Q: The target is an mRNA interferase, with this sequence: MTAVYLRRDVVDVILDPRVGSEQKGTRPCLIVQNDVGNQYAPTTIVVPFTDLKNVKKMYPTLVKVDAGEGGLALDSAALCAQIVTIDKSRIKKKRGTVSETTMEEIEEALKISLDLH

The starting minibinder is: GPWWTADNMTPEERERTIRFTRFALRILSRSLSEHQRALAAAEEAGDEEEAERSARRVRVAQRLIKENSDLLEALEAQ

Folding the sequences together gives this model.
Amino acid sequence: MTAVYLRRDVVDVILDPRVGSEQKGTRPCLIVQNDVGNQYAPTTIVVPFTDLKNVKKMYPTLVKVDAGEGGLALDSAALCAQIVTIDKSRIKKKRGTVSETTMEEIEEALKISLDLH
Amino acid sequence: GPWWTADNMTPEERERTIRFTRFALRILSRSLSEHQRALAAAEEAGDEEEAERSARRVRVAQRLIKENSDLLEALEAQ
């Protein structure tokens, strides 16, 4: 049985350099797809993190996550406007899992990004 | 959050941020209402696990509303 990466997991992902404004290279990302999809689909849905020092302006779609949470080495921001579907083969390893409170902040930012209610 | 301020913005950026923050507050207000209804329903049903989850979501939405309301007031005061 192959390990299953779950919603709230922070994972290292190889991002395709040909994708527009998305971050290139290997980046920590948060899995936001439901766990039925995570178990049975060949793809998952992620939101990338960036180093907080790279953020010049804060928006309601950015969620700060402190260093140490989810195995993140640096104070980071989740870029909830950059929702990406990836093939699971692009996931290299799990760093950790964010708290339920952090995930709920992410959920509110996703609703804002997608105009969901 | 506290890691950015209105002082980092041009007038045009400030105006766009005001508009986006107002939009975000509308979404957050709807989310808060939904979570409050879920909490009330869970409490009425005696579903302690769902009540705890809904209560946490209420607290998160309330905090985000407060943070964004404070930001909006600061931006509009300029």

A: All structures and changes in binding here are predictions, not measurements.

Q: What does Glu13Gln do in the binder's first helix?

A: Computed binding stays about level, so the starting design remains the template on which variants are built. Glu13 forms a salt bridge with target Lys57, while glutamine finds no lasting partner. The bridge appears dispensable.

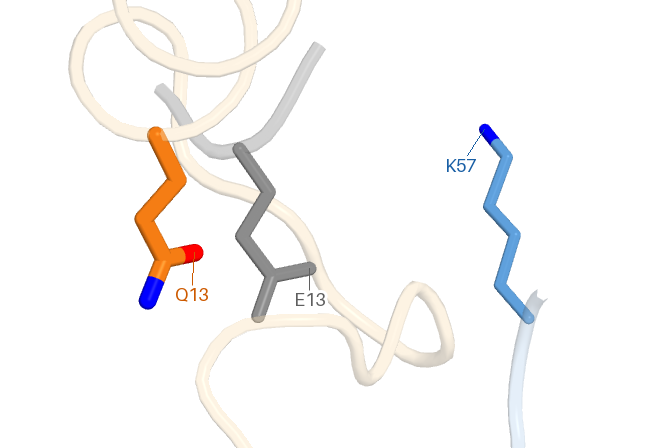
Glu13Gln beside target Lys57, with the old side chain gray, the new one orange and the target blue. Dashes in these pictures mark polar contacts in a single prediction; the discussion ignores those that don't recur across predictions.

Q: And Arg56Tyr, in the second helix?

A: The calculation strongly disfavors it. Arg56 lies against target Glu100 and Glu104 and pairs with their charges. With tyrosine the binder cannot be placed reliably, so blaming the loss of those interactions is only an inference.

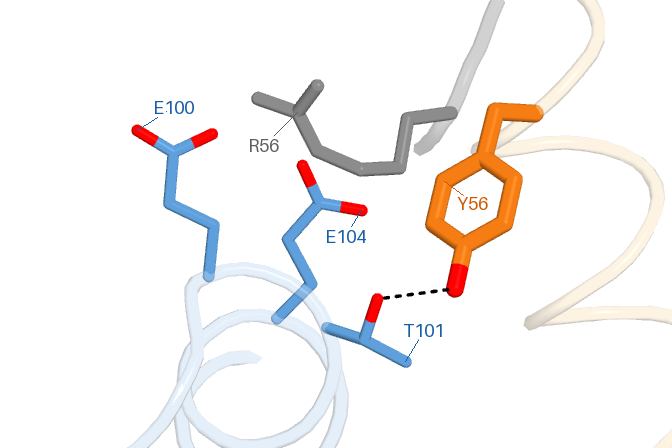
Arg56Tyr with target Glu100, Thr101 and Glu104.

Q: What about Leu71Phe, further along that helix?

A: Computed binding goes up, and this variant becomes the template. Leucine has no consistent contact with the target, whereas phenylalanine reaches its Met58. The larger ring probably offers a good nonpolar surface for the methionine.

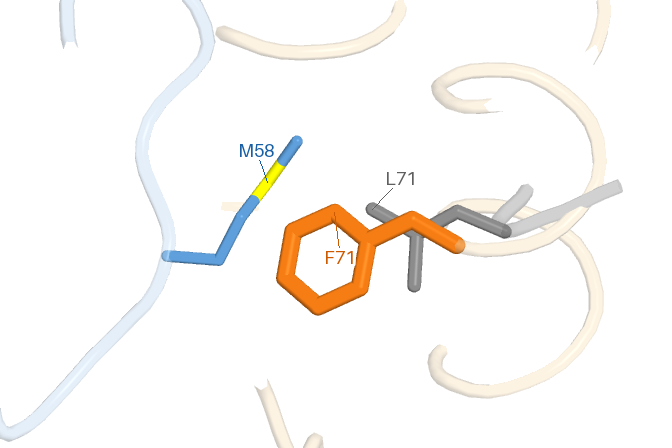
Leu71Phe near target Met58.

Q: How does Ile27Leu fare in the first helix?

A: It makes little difference to the calculation, and isoleucine stays. Ile27 rests on target Lys111 and Ile112. Leucine keeps only the hydrophobic contact with Ile112, which seems to be enough.

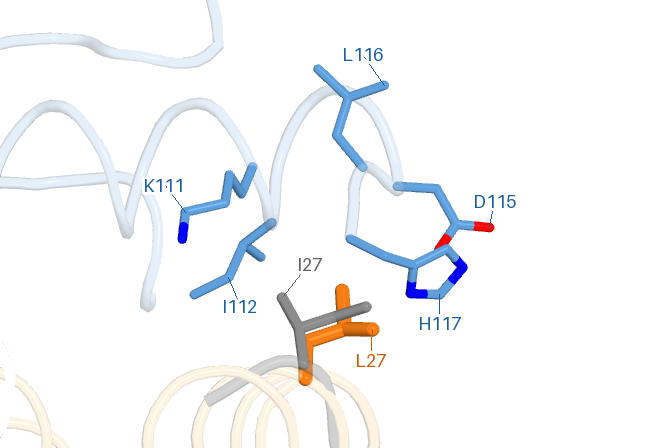
Ile27Leu among target Lys111, Ile112, Asp115, Leu116 and His117.

Q: And Phe23Tyr, a turn earlier?

A: This replacement is favored by the calculation and joins the template. Either ring sits against target Ile112 and Asp115, but tyrosine also hydrogen-bonds to their backbone and to the Asp115 side chain. Its hydroxyl likely helps by adding polar bonds without sacrificing the packing.

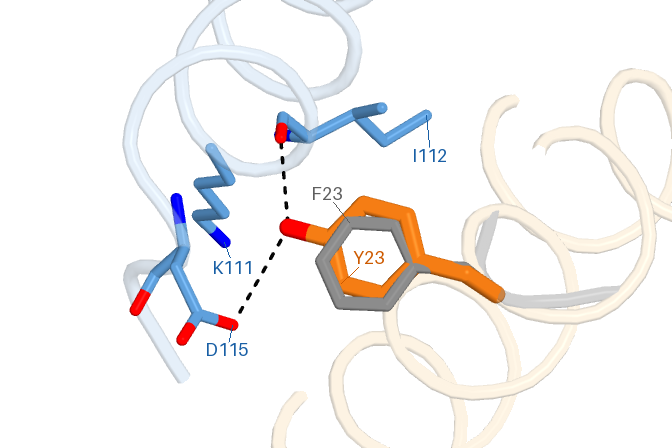
Phe23Tyr with target Lys111, Ile112 and Asp115.

Q: What happens with Glu13Arg?

A: Computed binding drops sharply. Glutamate's salt bridge gives way to a positive side chain pressed against the positive Lys57 of the target. Since neutral glutamine is tolerated, repulsion is a likelier cause than the missing bridge.

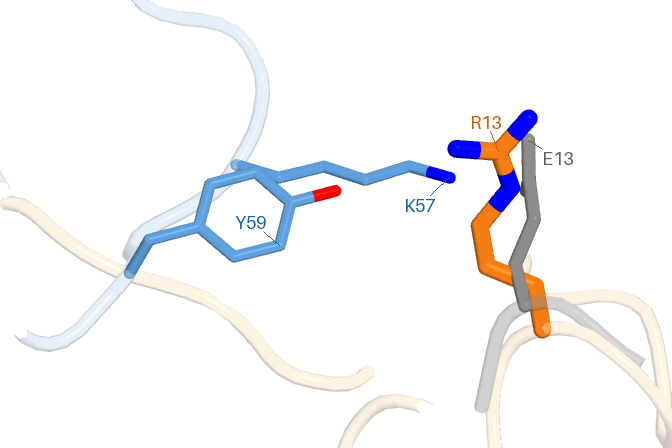
Glu13Arg beside target Lys57 and Tyr59.

Q: What does Arg56Lys do?

A: It is heavily disfavored by the calculation, despite keeping the charge. In this template, arginine forms a salt bridge with target Glu104. Lysine still touches that residue but bridges to target Glu100 instead, and binder Arg57 also loses its bridge to Glu104. Where the charge lands may matter.

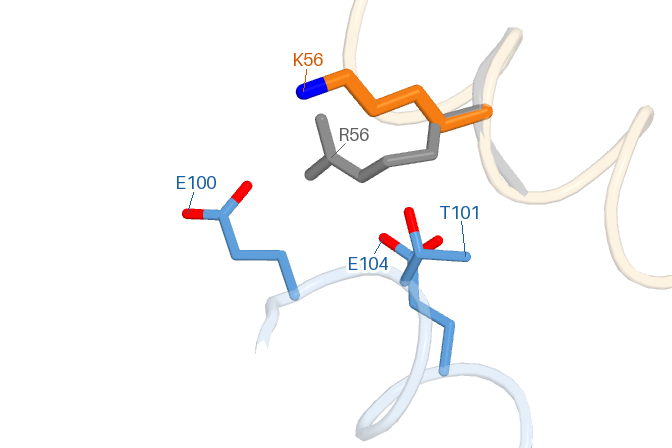
Arg56Lys with target Glu100, Thr101 and Glu104.

Q: And Leu28Asn, in the first helix?

A: Computed binding is essentially unchanged, and the template keeps leucine. Leu28 nestles against target Glu108 and Ile112, which asparagine only grazes, and binder Tyr23 loses its hydrogen bond to the backbone of target Asp115. These losses appear to cost little.

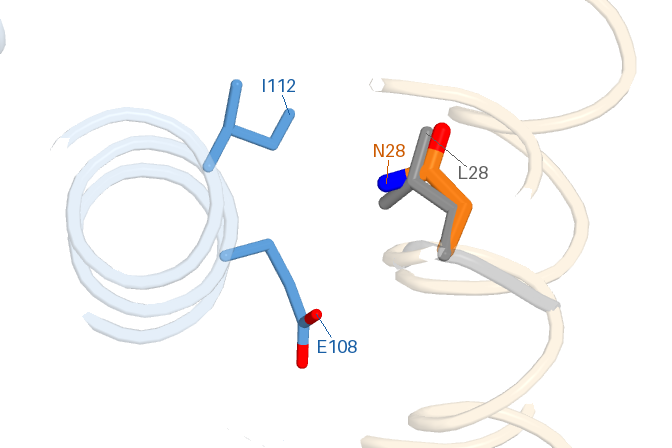
Leu28Asn near target Glu108 and Ile112.

Q: How about Arg56Gln?

A: The calculation rates it about equal to the template, so arginine stays. Glutamine hydrogen-bonds to target Glu104 in place of the salt bridge. Binder Arg57 again loses its bridge to Glu104, so that loss alone cannot explain the lysine result. Taken together, the variants suggest that a direct polar bond from position 56 to Glu104 matters more than positive charge.

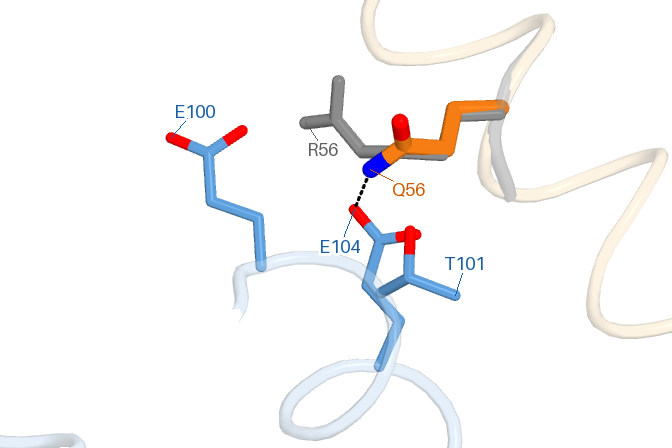
Arg56Gln with target Glu100, Thr101 and Glu104.

Q: What comes of Leu28Met?

A: Computed binding goes down. Methionine keeps leucine's contact with target Ile112 but not Glu108. Elsewhere, binder Trp3 gains contact with target Val55, and binder Tyr23 loses its bond to the backbone of target Asp115. The asparagine variant loses that bond without penalty, so the contacts do not readily explain this decline.

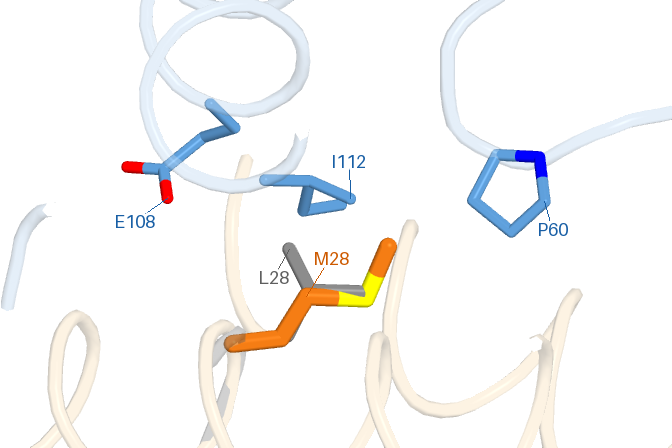
Leu28Met with target Pro60, Glu108 and Ile112.

Q: And Met9Arg, in the loop before the first helix?

A: The calculation favors it, and it is carried forward. Methionine makes no persistent contact, but arginine lies along target Lys57 and hydrogen-bonds to the backbone of target Met58. That bond plausibly anchors the loop and outweighs having a like charge nearby.

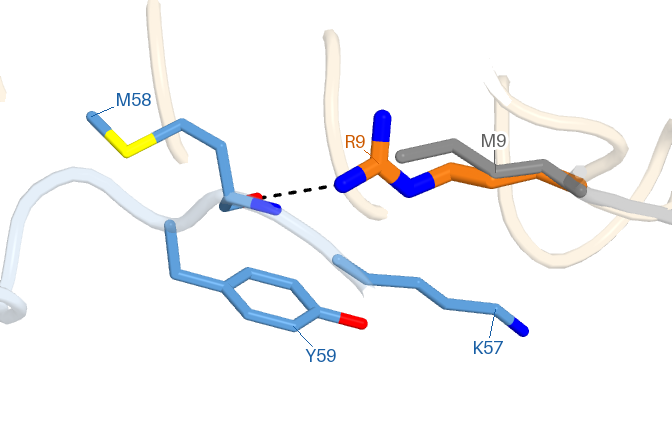
Met9Arg beside target Lys57, Met58 and Tyr59.

Q: What does Ile27Val change?

A: Computed binding hardly moves, and the template stands. The shorter valine still meets target Lys111 and Ile112 but gives up isoleucine's contact with target His117. As with leucine, a branched hydrophobic group against Ile112 seems sufficient.

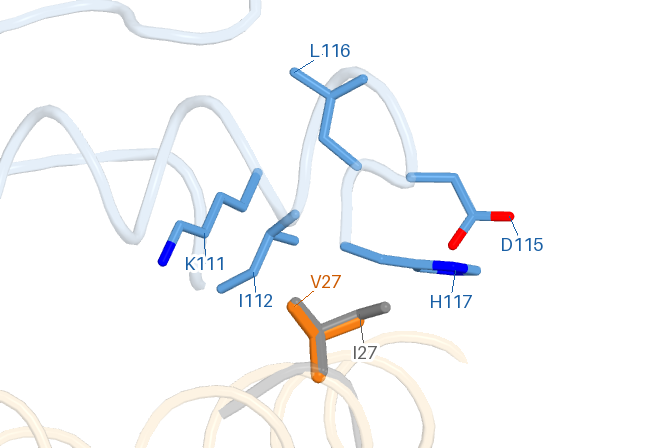
Ile27Val among target Lys111, Ile112, Asp115, Leu116 and His117.

Q: And Phe71Val?

A: This variant is disfavored by the calculation. Valine does not reach target Met58 as the ring does, and binder Thr21 loses contact with target Pro60. Along with the earlier comparison to leucine, this suggests that position 71 benefits from reach.

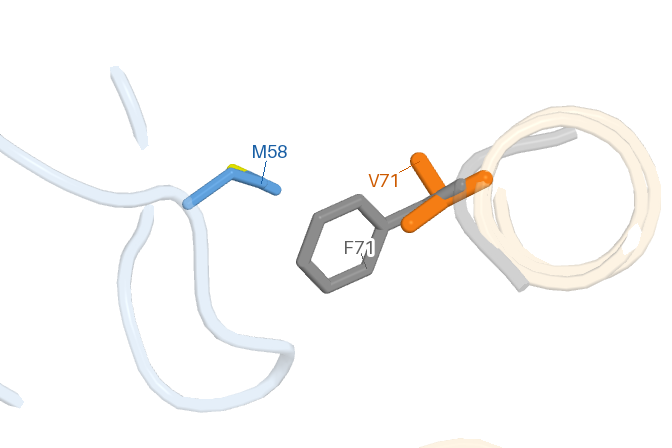
Phe71Val near target Met58.

Q: What about Arg9Val + Ala24Gln + Ser31Asp, spanning the loop and first helix?

A: Computed binding falls steeply, and no dependable arrangement of the complex emerges. In the template, Arg9 bonds to the backbone of target Met58, Ala24 fits against target Pro60 and Ile112, and Ser31 hydrogen-bonds to target Glu108 and Lys111. A lost anchor, crowding or charge repulsion could each contribute, but this variant cannot separate them.

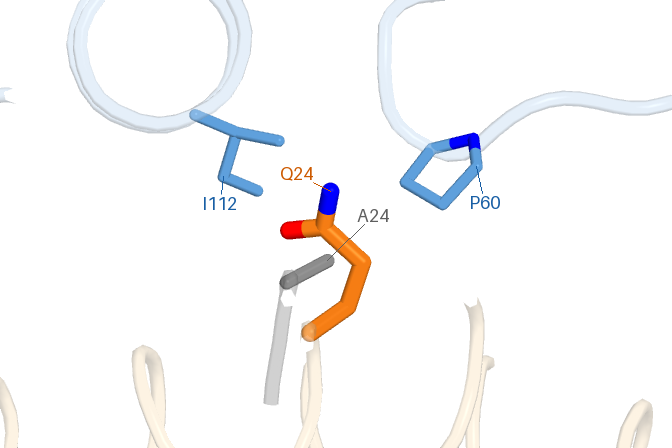
Ala24Gln with target Pro60 and Ile112.

Q: How does Val60Arg fare in the second helix?

A: It is strongly disfavored by the calculation. Arginine keeps valine's contacts with target Glu104 and Glu105 and even adds a salt bridge to Glu104. However, binder Trp3 parts from target Lys64, binder Ile27 parts from target His117, and binder Ser31 loses its hydrogen bond to target Lys111. The long side chain may shift the whole binder, costing more than the bridge provides.

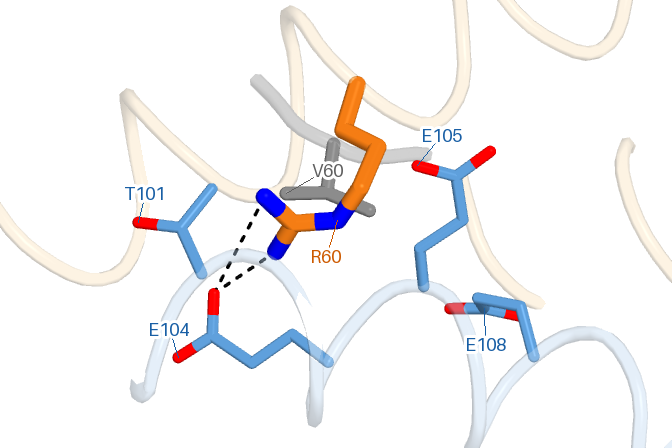
Val60Arg with target Thr101, Glu104, Glu105 and Glu108.

Q: And Ser31Glu?

A: That lowers computed binding. Serine hydrogen-bonds to target Glu108 and Lys111, whereas glutamate forms a salt bridge with the lysine but brings negative charge close to Glu108. Binder Ile27 also loses touch with target Lys111 and His117, and binder Arg57 loses its bridge to target Glu107. A small neutral hydroxyl probably suits this mix of charges better.

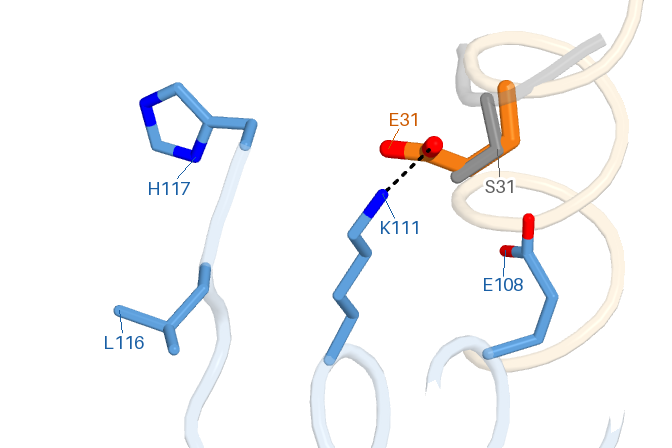
Ser31Glu with target Glu108, Lys111, Leu116 and His117.

Q: What happens with Asn8Glu + Arg30Ile + Arg63His, in the loop, first helix and second helix respectively?

A: Computed binding rises, and all three enter the template. Glu8 brushes target Lys57, where asparagine has no stable contact. Ile30 leans on target His117 as arginine does, and His63 trades a salt bridge with target Glu105 for a glancing touch. Binder Asp7 also gains a hydrogen bond to the backbone of target Met58. A better-seated loop may help, but no single replacement can take the credit.

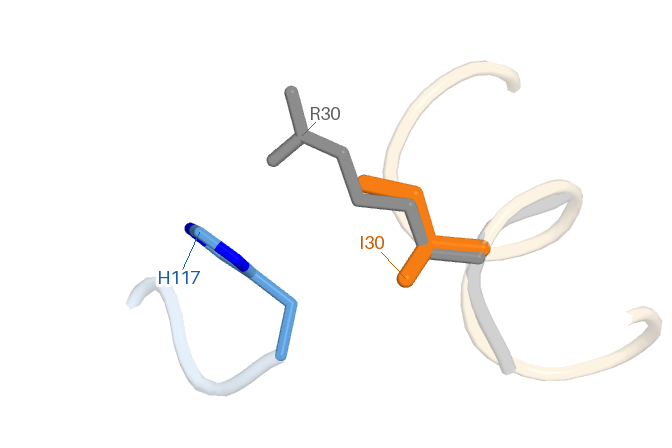
Arg30Ile beside target His117.

Q: What does Ala24Thr do?

A: It sends computed binding far down. Threonine touches target Pro60 and Ile112 just as alanine does, but binder Thr21 comes away from Pro60, and binder Ile27 from target Lys111. The branched side chain probably wedges apart surfaces that fit closely around a methyl group.

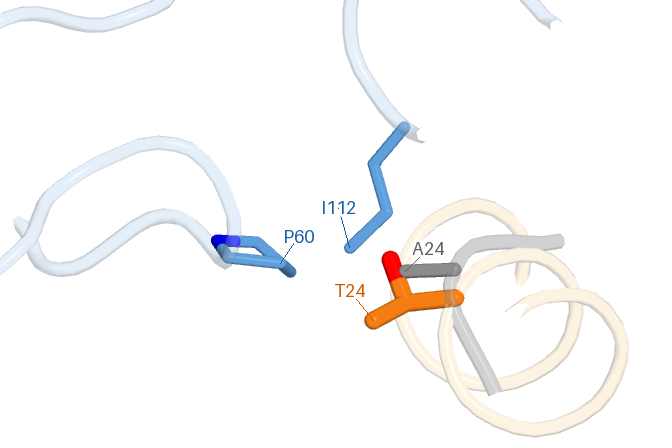
Ala24Thr with target Pro60 and Ile112.

Q: Which design comes out best overall?

A: It is the one carrying Asn8Glu + Met9Arg + Phe23Tyr + Arg30Ile + Arg63His + Leu71Phe. Its computed binding is far above that of the starting design, and its interface is predicted with confidence.

Its sequence is: GPWWTADERTPEERERTIRFTRYALRILSISLSEHQRALAAAEEAGDEEEAERSARRVRVAQHLIKENSDFLEALEAQ

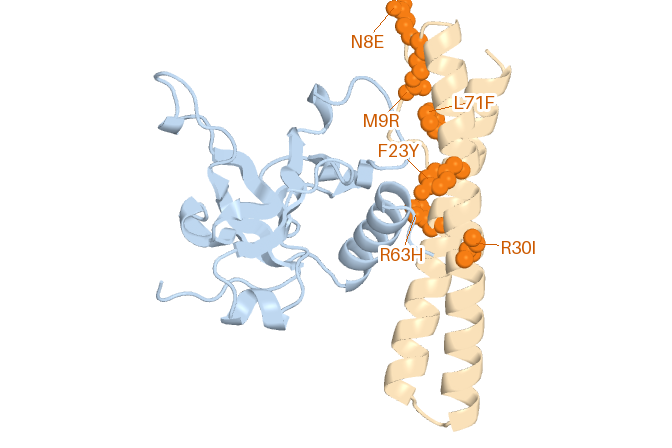
The final complex, with the target pale blue, the binder pale orange and side chains that differ from the start as orange spheres.

Q: So what does this target want from a binder?

A: The predictions favor nonpolar packing edged with well-placed polar bonds. Around target Met58, they favor aromatic rings at binder Trp3, Trp4 and Phe71, with binder Asp7 and Arg9 bonding to its backbone. Target Pro60 and Ile112 take binder Phe20 and a small Ala24. Nearby, the binder does well with tyrosine at 23, for its ring and hydroxyl, and with isoleucine, leucine or valine at 27. The roles of the tryptophans, Asp7 and Phe20 rest on modelled contacts alone, since no variant replaces them.

Along the target's acidic helix, the predictions favor serine at binder position 31, compact valine at 60, and arginine or glutamine at 56 to bond with target Glu104. They argue against arginine at 13 or 60, extra bulk at 24, methionine at 28, glutamate at 31, lysine or tyrosine at 56, and a short side chain at 71. They also suggest that a new salt bridge is a poor trade when contacts elsewhere give way.